Target, a conserved cytosolic protein from Lactobacillaceae (possibly one domain of it): MNNYSYPIFPDWSKEELMDMMALYNAVESAYEDANGVNAEKVVKLYNRFREINPAKMEQKQIDRDFQNISDYSIYKTFQAATKAKTKNIRM
Starting binder, a nanobody of 122 residues: QVQLVESGGGLVQAGASLRLSCAASGSTLDLYLGRMGWYRQAPGKQRELVAAIDIKFGDTNYADSVKGRFTISRDRAKNMVYLQMNSLKPEDTAVYYCNFRVIFGGRVYESWGQGTQVTVSS

Folding the sequences together gives this model.
Amino acid sequence: MNNYSYPIFPDWSKEELMDMMALYNAVESAYEDANGVNAEKVVKLYNRFREINPAKMEQKQIDRDFQNISDYSIYKTFQAATKAKTKNIRM
Amino acid sequence: QVQLVESGGGLVQAGASLRLSCAASGSTLDLYLGRMGWYRQAPGKQRELVAAIDIKFGDTNYADSVKGRFTISRDRAKNMVYLQMNSLKPEDTAVYYCNFRVIFGGRVYESWGQGTQVTVSS
Repeated sequence: MNNYSYPIFPDWSKEELMDMMALYNAVESAYEDANGVNAEKVVKLYNRFREINPAKMEQKQIDRDFQNISDYSIYKTFQAATKAKTKNIRM
Repeated sequence: QVQLVESGGGLVQAGASLRLSCAASGSTLDLYLGRMGWYRQAPGKQRELVAAIDIKFGDTNYADSVKGRFTISRDRAKNMVYLQMNSLKPEDTAVYYCNFRVIFGGRVYESWGQGTQVTVSS
């Protein structure tokens, strides 16, 4: 049972939506792909996520909402990426 | 749905080079999120990943057997992916398939090319 709907805020521009979708995809890859996901990509996308959603409450809400529907944590994936000793990380 | 058009296969001698090309067409969002690459399948073997690249971000993965010899690259403006295959060995003989892959809502969506034969003679 892997089909779910991503958190989407109507205030996001087209470019912001695409970058948020890229973050969700990177997190999904970290958990699901046997090869993991590039750590630098995760860090870049997380920093962009904070630019798009500068309020910490919004950041936490998005992480909670995504984790509730996917079981995957955006924040924990970012933490793993910042500590990575290899090019790719896996969760 | 992403469509793939591939070219560049052929018969070459060991030690030679070949360049494969793959053009993708589809929605802006799919191509933004997607990952393209090349798989190969030799007779009697399972299809295996050769190389992959994120179209937008440029991050790459390679099978260990091709590292240092094959280079994957992309042209973001044309949604093209290339596989430069150097120092070819008879073991590289296979049908090479272009692949597009994206995760959407927890589901994997894939498209495949028809395949192009690469034959490396000793």

Residues are numbered sequentially along each chain, not by an antibody scheme. The nanobody sat mainly against helices of the target, with the target's N-terminal loop at one edge. The site was mixed in character: greasy patches around M18, M21, A22 and L45, acidic residues such as D19, E28 and D33, and a lysine, K41.

All three CDRs of the starting nanobody took part. In CDR1, Y32 packed on the target's M18 and hydrogen-bonded to D19, while L33 packed on M21, A22 and N25. In CDR2, D54 formed a salt bridge with K41, F57 lay against A22, K41 and L45, D59 packed on N38, and the backbone of T60 hydrogen-bonded to K87. In CDR3, R101 paired with D33, I103 packed on E28 and made a backbone hydrogen bond to N25, F104 packed on Y6 and M21, and the backbone of G105 bonded to Y4 and Y6.

Every structure and every change in binding described here was computed; none was measured. Each round made one edit to the incumbent, the best design so far, and an edit was carried forward only if it was predicted to improve on it.

## Round 1: G to K at position 106

The edit was G to K at position 106, in CDR3. The modelled interaction got stronger, and the edited design became the incumbent. G106 had made only slight contact with the target, near N2, Y4, Y6, E28 and E32. K106 packed on Y4, E32, S70 and Y72, and its side chain hydrogen-bonded to the backbone of S70. F57 lost its contact with A22. The likely gain was reach: a long side chain now covered a surface that glycine had left mostly bare.

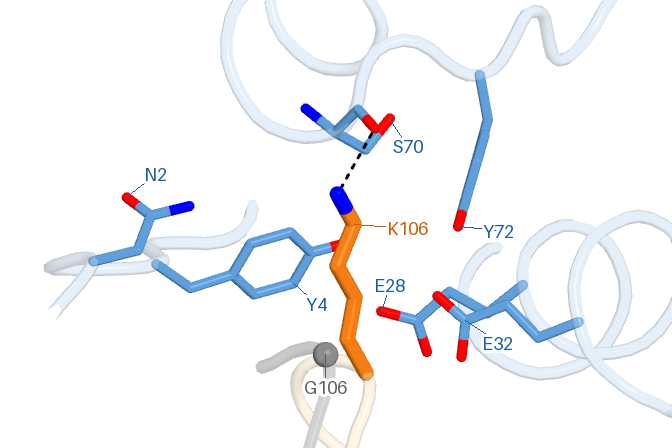
G to K at position 106, with the old side chain in gray, the new one in orange and the target's N2, Y4, E28, E32, S70 and Y72 in blue. Only one of the repeated predictions is pictured each time, with dashes for its possible hydrogen bonds; only those that persist from model to model count as bonds in the text.

## Round 2: L to F at position 33

Next came L to F at position 33, in CDR1. Again the modelled interaction got stronger, and F33 was carried forward. L33 had packed on the target's M21 and A22; F33 kept both and added N25. Elsewhere, the binder's K56 formed a salt bridge with D19 and F57 packed on K44, while the backbone of G105 lost its hydrogen bond to Y6. The larger aromatic side chain probably filled this greasy spot more fully.

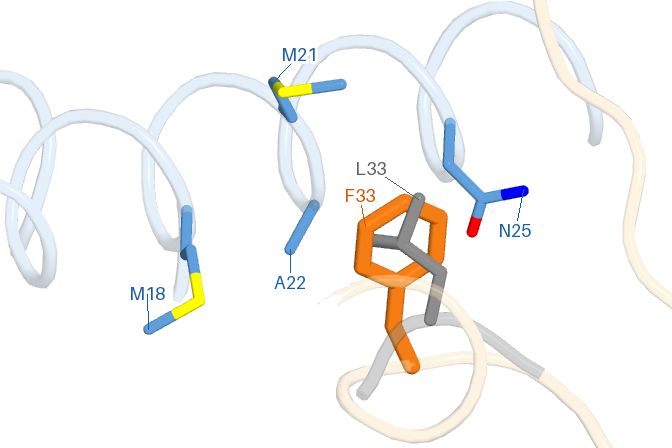
L to F at position 33, shown with the target's M18, M21, A22 and N25.

## Round 3: F to V at position 33

The same position was edited again, F to V. This made the modelled interaction much weaker, so F33 stayed. V33 still packed on A22 and N25 but no longer on M21. The backbone of G105 regained its bond to Y6, which did not make up the difference. Valine is much smaller than phenylalanine, and the lost cover over M21 is a plausible reason for the drop.

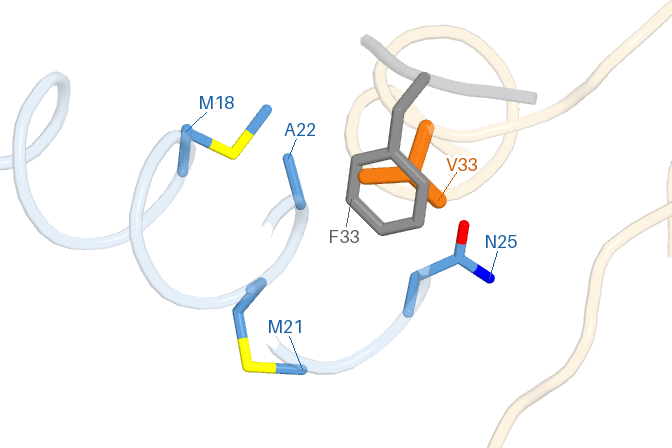
F to V at position 33, shown with the target's M18, M21, A22 and N25.

## Round 4: V to I at position 102

In CDR3, V became I at position 102. The modelled interaction got much weaker, and the incumbent was unchanged. V102 had made only glancing contact with the target's N25, and with I102 the model could not place the nanobody reliably. The contacts do not explain so large an effect from one added carbon.

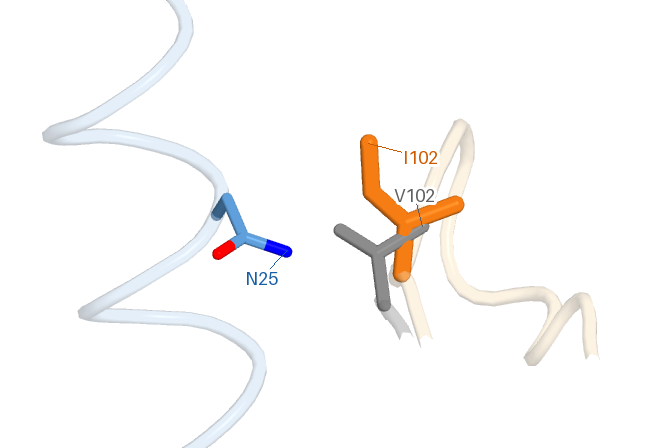
V to I at position 102, shown with the target's N25.

## Round 5: F to I at position 104

This edit was F to I at position 104, also in CDR3. It left the modelled interaction much weaker and was dropped. F104 had packed on the target's Y6, M21 and N25, bridging the N-terminal loop and the helices. No dependable placement emerged for the I104 variant, so its own contacts cannot be read. Isoleucine is greasy too, which suggests that the aromatic ring itself mattered.

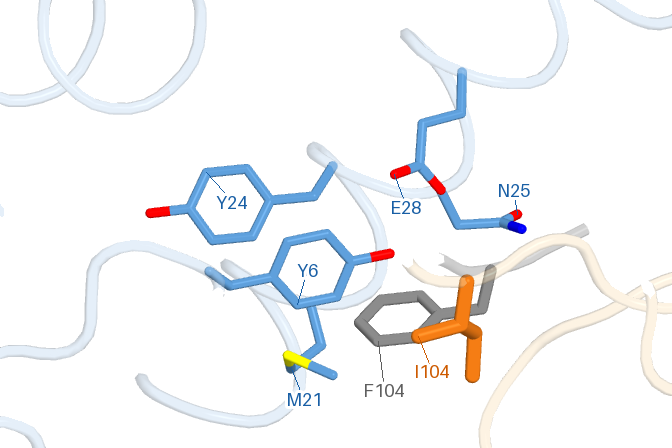
F to I at position 104, shown with the target's Y6, M21, Y24, N25 and E28.

## Round 6: Y to R at position 32

Y became R at position 32, in CDR1, and the modelled interaction got much weaker. The incumbent kept Y32, which packed on the target's M18 and D19 and hydrogen-bonded to D19. An arginine could in principle pair with that aspartate, yet the model found no trustworthy arrangement for the variant. Charge attraction alone apparently could not replace what the tyrosine supplied.

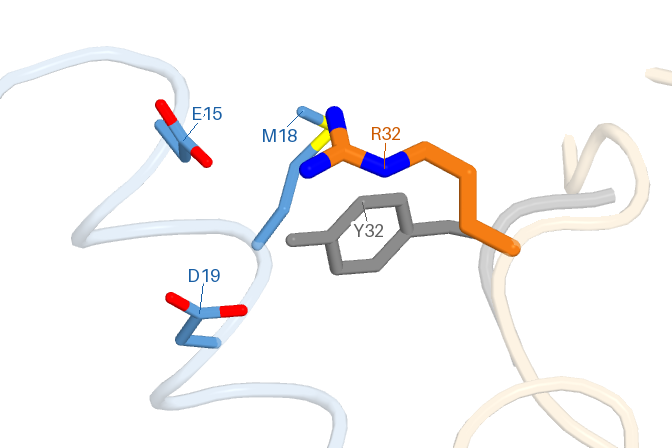
Y to R at position 32, with the variant laid onto the earlier design's pose, shown with the target's E15, M18 and D19.

## Round 7: I to V at position 103

I to V at position 103 was a small trim in CDR3, but its predicted cost was large: the modelled interaction got much weaker. The incumbent stood. I103 had packed on the target's E32 and D33, while its backbone hydrogen-bonded to N25. With V103, the complex could not be modelled with confidence. The shorter side chain may have filled its place less well, though a loss this large is not fully explained by that.

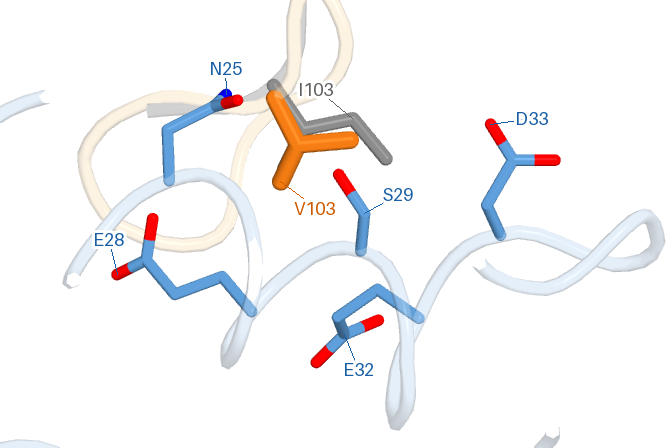
I to V at position 103, shown with the target's N25, E28, S29, E32 and D33.

## Round 8: L to M at position 29

With L to M at position 29, in CDR1, the modelled interaction stayed about the same, and the incumbent was retained. L29 had packed on the target's M18 and M21, and M29 packed on the same two residues. Both side chains are greasy and of similar size, so an even result is what one would expect.

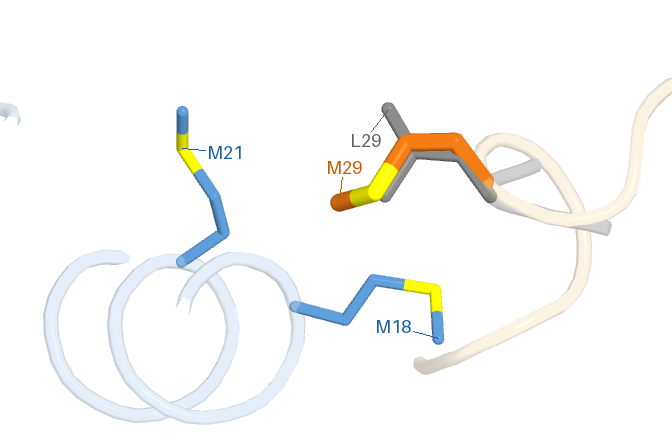
L to M at position 29, shown with the target's M18 and M21.

## Round 9: G to R at position 105

G to R at position 105, in CDR3, made the modelled interaction weaker, and G105 was kept. This happened despite more contact at the position itself. The backbone of G105 had bonded to the target's E28; R105 kept that bond, added a backbone bond to Y6, packed on Y4 and Y6, and hydrogen-bonded through its side chain to the backbone of Y4. Next door, however, K106 lost a salt bridge with D71. That loss may have outweighed the local gains.

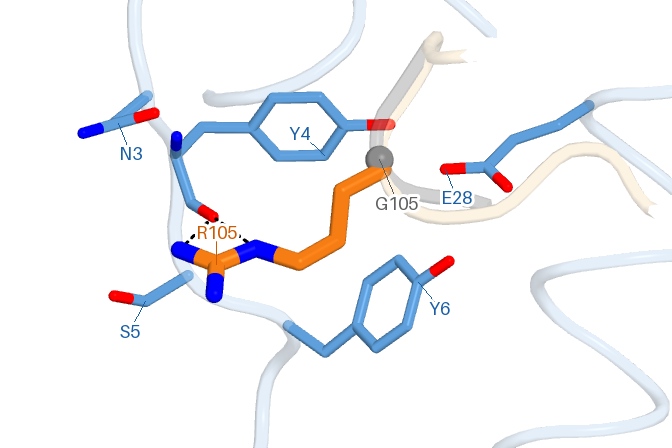
G to R at position 105, shown with the target's N3, Y4, S5, Y6 and E28.

## Round 10: G to D at position 105

Here the same glycine was edited to D. The modelled interaction got weaker once more, and the incumbent held. D105 kept the backbone bond to E28 and gained a hydrogen bond to the target's S5. Around it, F104 moved its packing from Y6 to Y4, and K106 lost both its packing on Y4 and its salt bridge with D71. As with arginine, the cost seems to have fallen on the neighbors, which suggests that a side chain at 105 disturbs them whatever its charge.

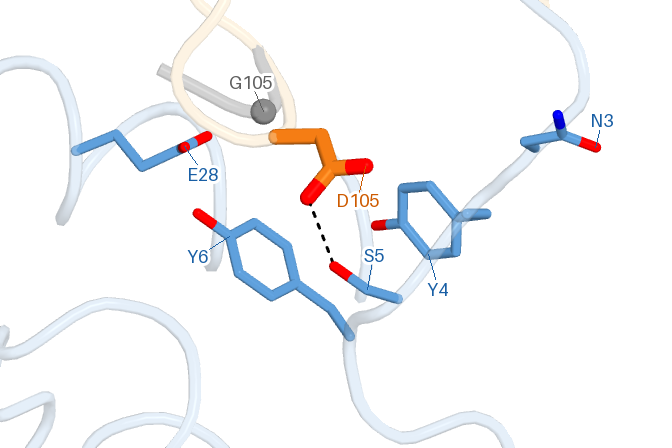
G to D at position 105, shown with the target's N3, Y4, S5, Y6 and E28.

## Round 11: F to I at position 33

Position 33 came up again, now F to I. The modelled interaction got weaker, though not as sharply as with valine, and F33 remained. I33 packed on the target's A22 and N25 but lost M21. The K56 salt bridge with D19 and the packing of F57 on K44 also disappeared, while the backbone of G105 regained its bond to Y6. The likely cause is again a side chain too small to cover M21 as phenylalanine did.

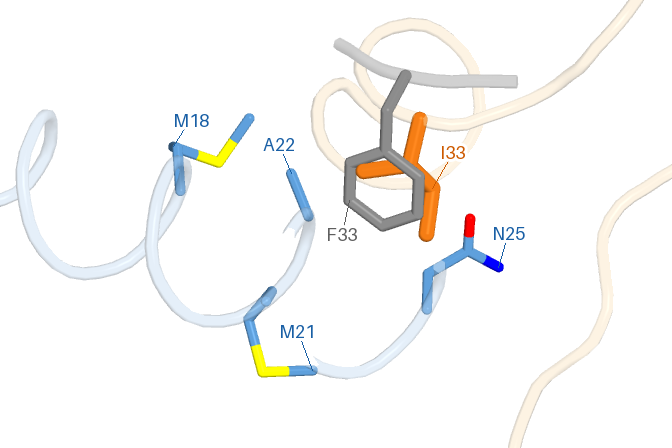
F to I at position 33, shown with the target's M18, M21, A22 and N25.

## Round 12: Y to K at position 32

Y to K at position 32 made the modelled interaction much weaker, and the edit was not kept. Y32's packing on M18 and D19 and its hydrogen bond to D19 were again at stake, and the K32 variant had no pose that could be relied on. Like arginine, lysine offers a positive charge near D19 but no aromatic ring, and that exchange was evidently a poor one.

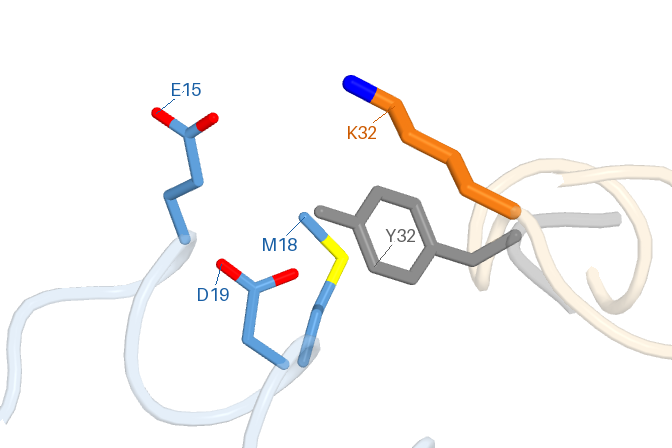
Y to K at position 32, with the variant laid onto the earlier design's pose, shown with the target's E15, M18 and D19.

## Round 13: F to N at position 104

F became N at position 104, and the modelled interaction got much weaker. F104 stayed in the incumbent, packed on the target's Y6, M21 and N25. The model gave no firm placement for the N104 variant. Asparagine is small and polar, so it probably could not supply the greasy contact that the ring had made.

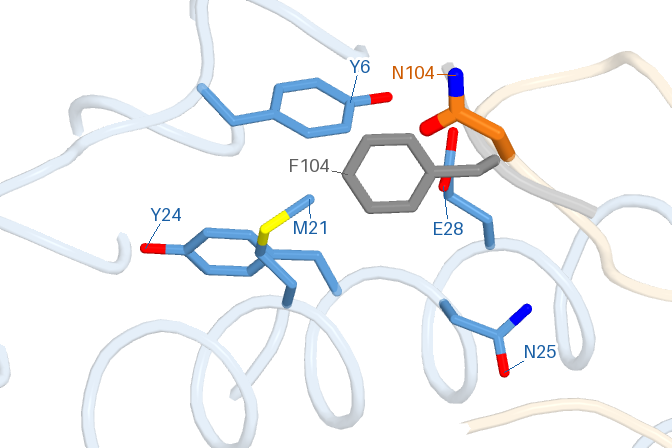
F to N at position 104, with the variant laid onto the earlier design's pose, shown with the target's Y6, M21, Y24, N25 and E28.

## Round 14: F to L at position 57

In CDR2, the edit was F to L at position 57. It made the modelled interaction much weaker, and F57 was retained. That phenylalanine had packed on the target's K41, K44 and L45. With L57, the predicted complex was too uncertain to interpret. Leucine keeps the greasy character but not the flat ring, which may be what suited the lysine side chains.

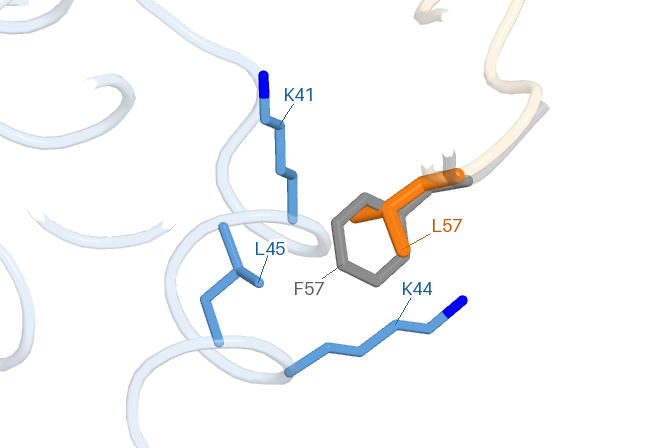
F to L at position 57, shown with the target's K41, K44 and L45.

## Round 15: Y to H at position 32

Y to H at position 32 also left the modelled interaction much weaker, so the incumbent was unchanged. Histidine has an aromatic ring and can hydrogen-bond, yet the model reached no convincing pose from which to judge whether H32 kept the contacts with M18 and D19. Its ring is smaller than tyrosine's, which may have left it short of one or both.

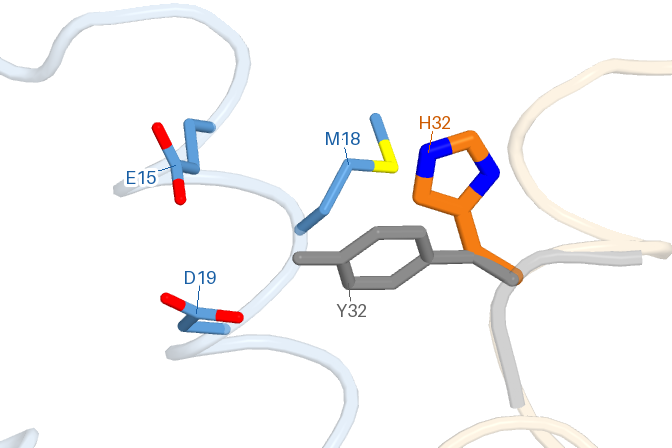
Y to H at position 32, shown with the target's E15, M18 and D19.

## Round 16: Y to M at position 32

The edit was Y to M at position 32, and the modelled interaction again got much weaker. Y32 was kept. Methionine could plausibly have packed on the target's M18, but it is a poor hydrogen-bonding partner for D19. No reliable pose came out for this variant either, so grease alone seems not to have been enough.

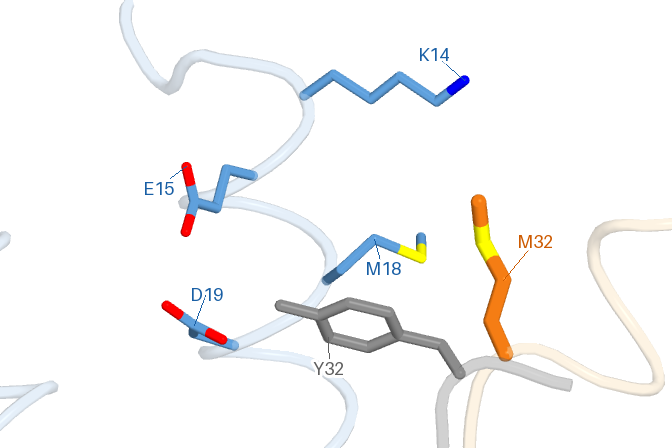
Y to M at position 32, shown with the target's K14, E15, M18 and D19.

## Round 17: K to L at position 56

K to L at position 56, in CDR2, made the modelled interaction much stronger, and L56 entered the incumbent. K56 had held a salt bridge with the target's D19. L56 gave that up and only grazed A22 and L45. Nearby, F57 gained packing on N38 and E40 but lost L45, and K106 lost its packing on Y4. Leucine may suit its greasy neighbors better than a charged lysine did, but the contacts do not account for the size of the gain.

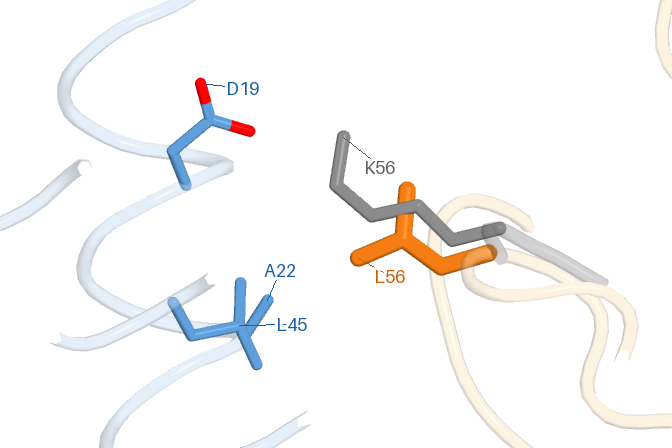
K to L at position 56, shown with the target's D19, A22 and L45.

## Round 18: Y to W at position 32

Y to W at position 32 was tried on the new incumbent. The modelled interaction got weaker, and Y32 stayed. Unlike the other replacements here, W32 gave a readable pose: it still packed on M18 and hydrogen-bonded to D19, but it no longer packed on D19, and R101 lost its salt bridge with D33. The bulkier side chain may have fitted less comfortably.

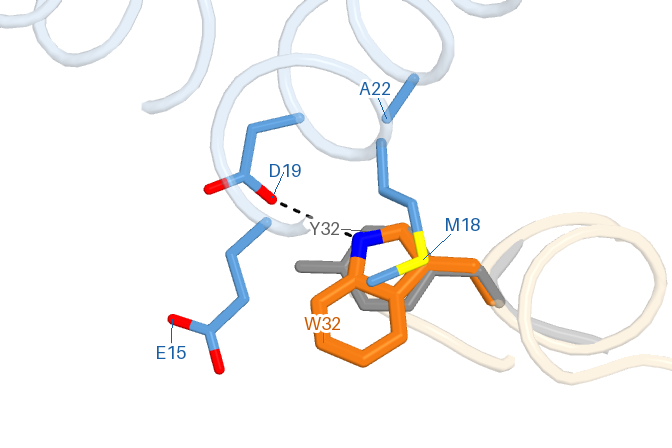
Y to W at position 32, shown with the target's E15, M18, D19 and A22.

## The best design and what this target wants

The best design was the incumbent from round 17, which differed from the start by L33F, K56L and G106K. Its interaction was predicted to be much stronger than the starting design's, with a confidently modelled interface.

Final binder: QVQLVESGGGLVQAGASLRLSCAASGSTLDLYFGRMGWYRQAPGKQRELVAAIDILFGDTNYADSVKGRFTISRDRAKNMVYLQMNSLKPEDTAVYYCNFRVIFGKRVYESWGQGTQVTVSS

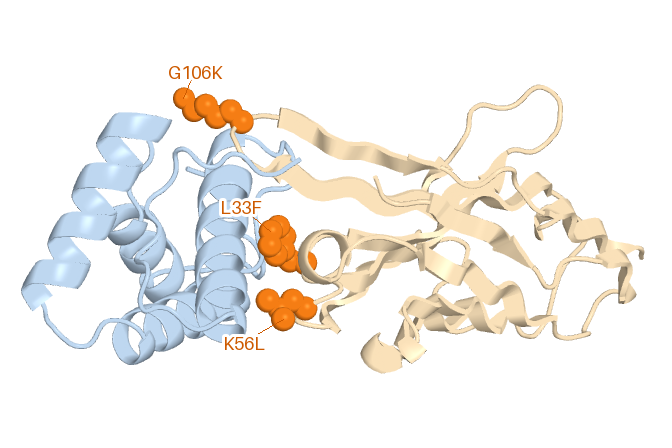
The whole final complex, with the target in pale blue, the binder in pale orange and the side chains that differ from the start as orange spheres.

The predictions favor an aromatic core on the binder. Position 32 wants tyrosine, which packs on M18 and D19 and hydrogen-bonds to D19. Tryptophan came closest but was still weaker, and R, K, H and M were all much worse. Position 33 wants phenylalanine over M21, A22 and N25; leucine, isoleucine and valine all did less well. F104, against Y6, M21 and N25, and F57, against N38, E40, K41 and K44, should also stay aromatic, since the replacements tried there cost a great deal.

Around that core, position 106 favors a lysine, which in the final model reached S70, Y72 and D71. Position 105 is best left as glycine, since both arginine and aspartate there were predicted to weaken binding and cost K106 its salt bridge. Position 56 favors leucine over lysine, a reminder that a visible salt bridge is not always worth keeping, though the reason for that gain remains unclear. Position 29 tolerates leucine or methionine.

V102 and I103 are best left alone: even changes of a single carbon were predicted to be very costly. D54 and R101, which pair with K41 and D33, along with D59 and T60, look useful from their contacts but were never edited, so their importance is untested. Above all, the predictions warn against trading an aromatic side chain in the core for a smaller or charged one, and against judging an edit only by the contacts it adds.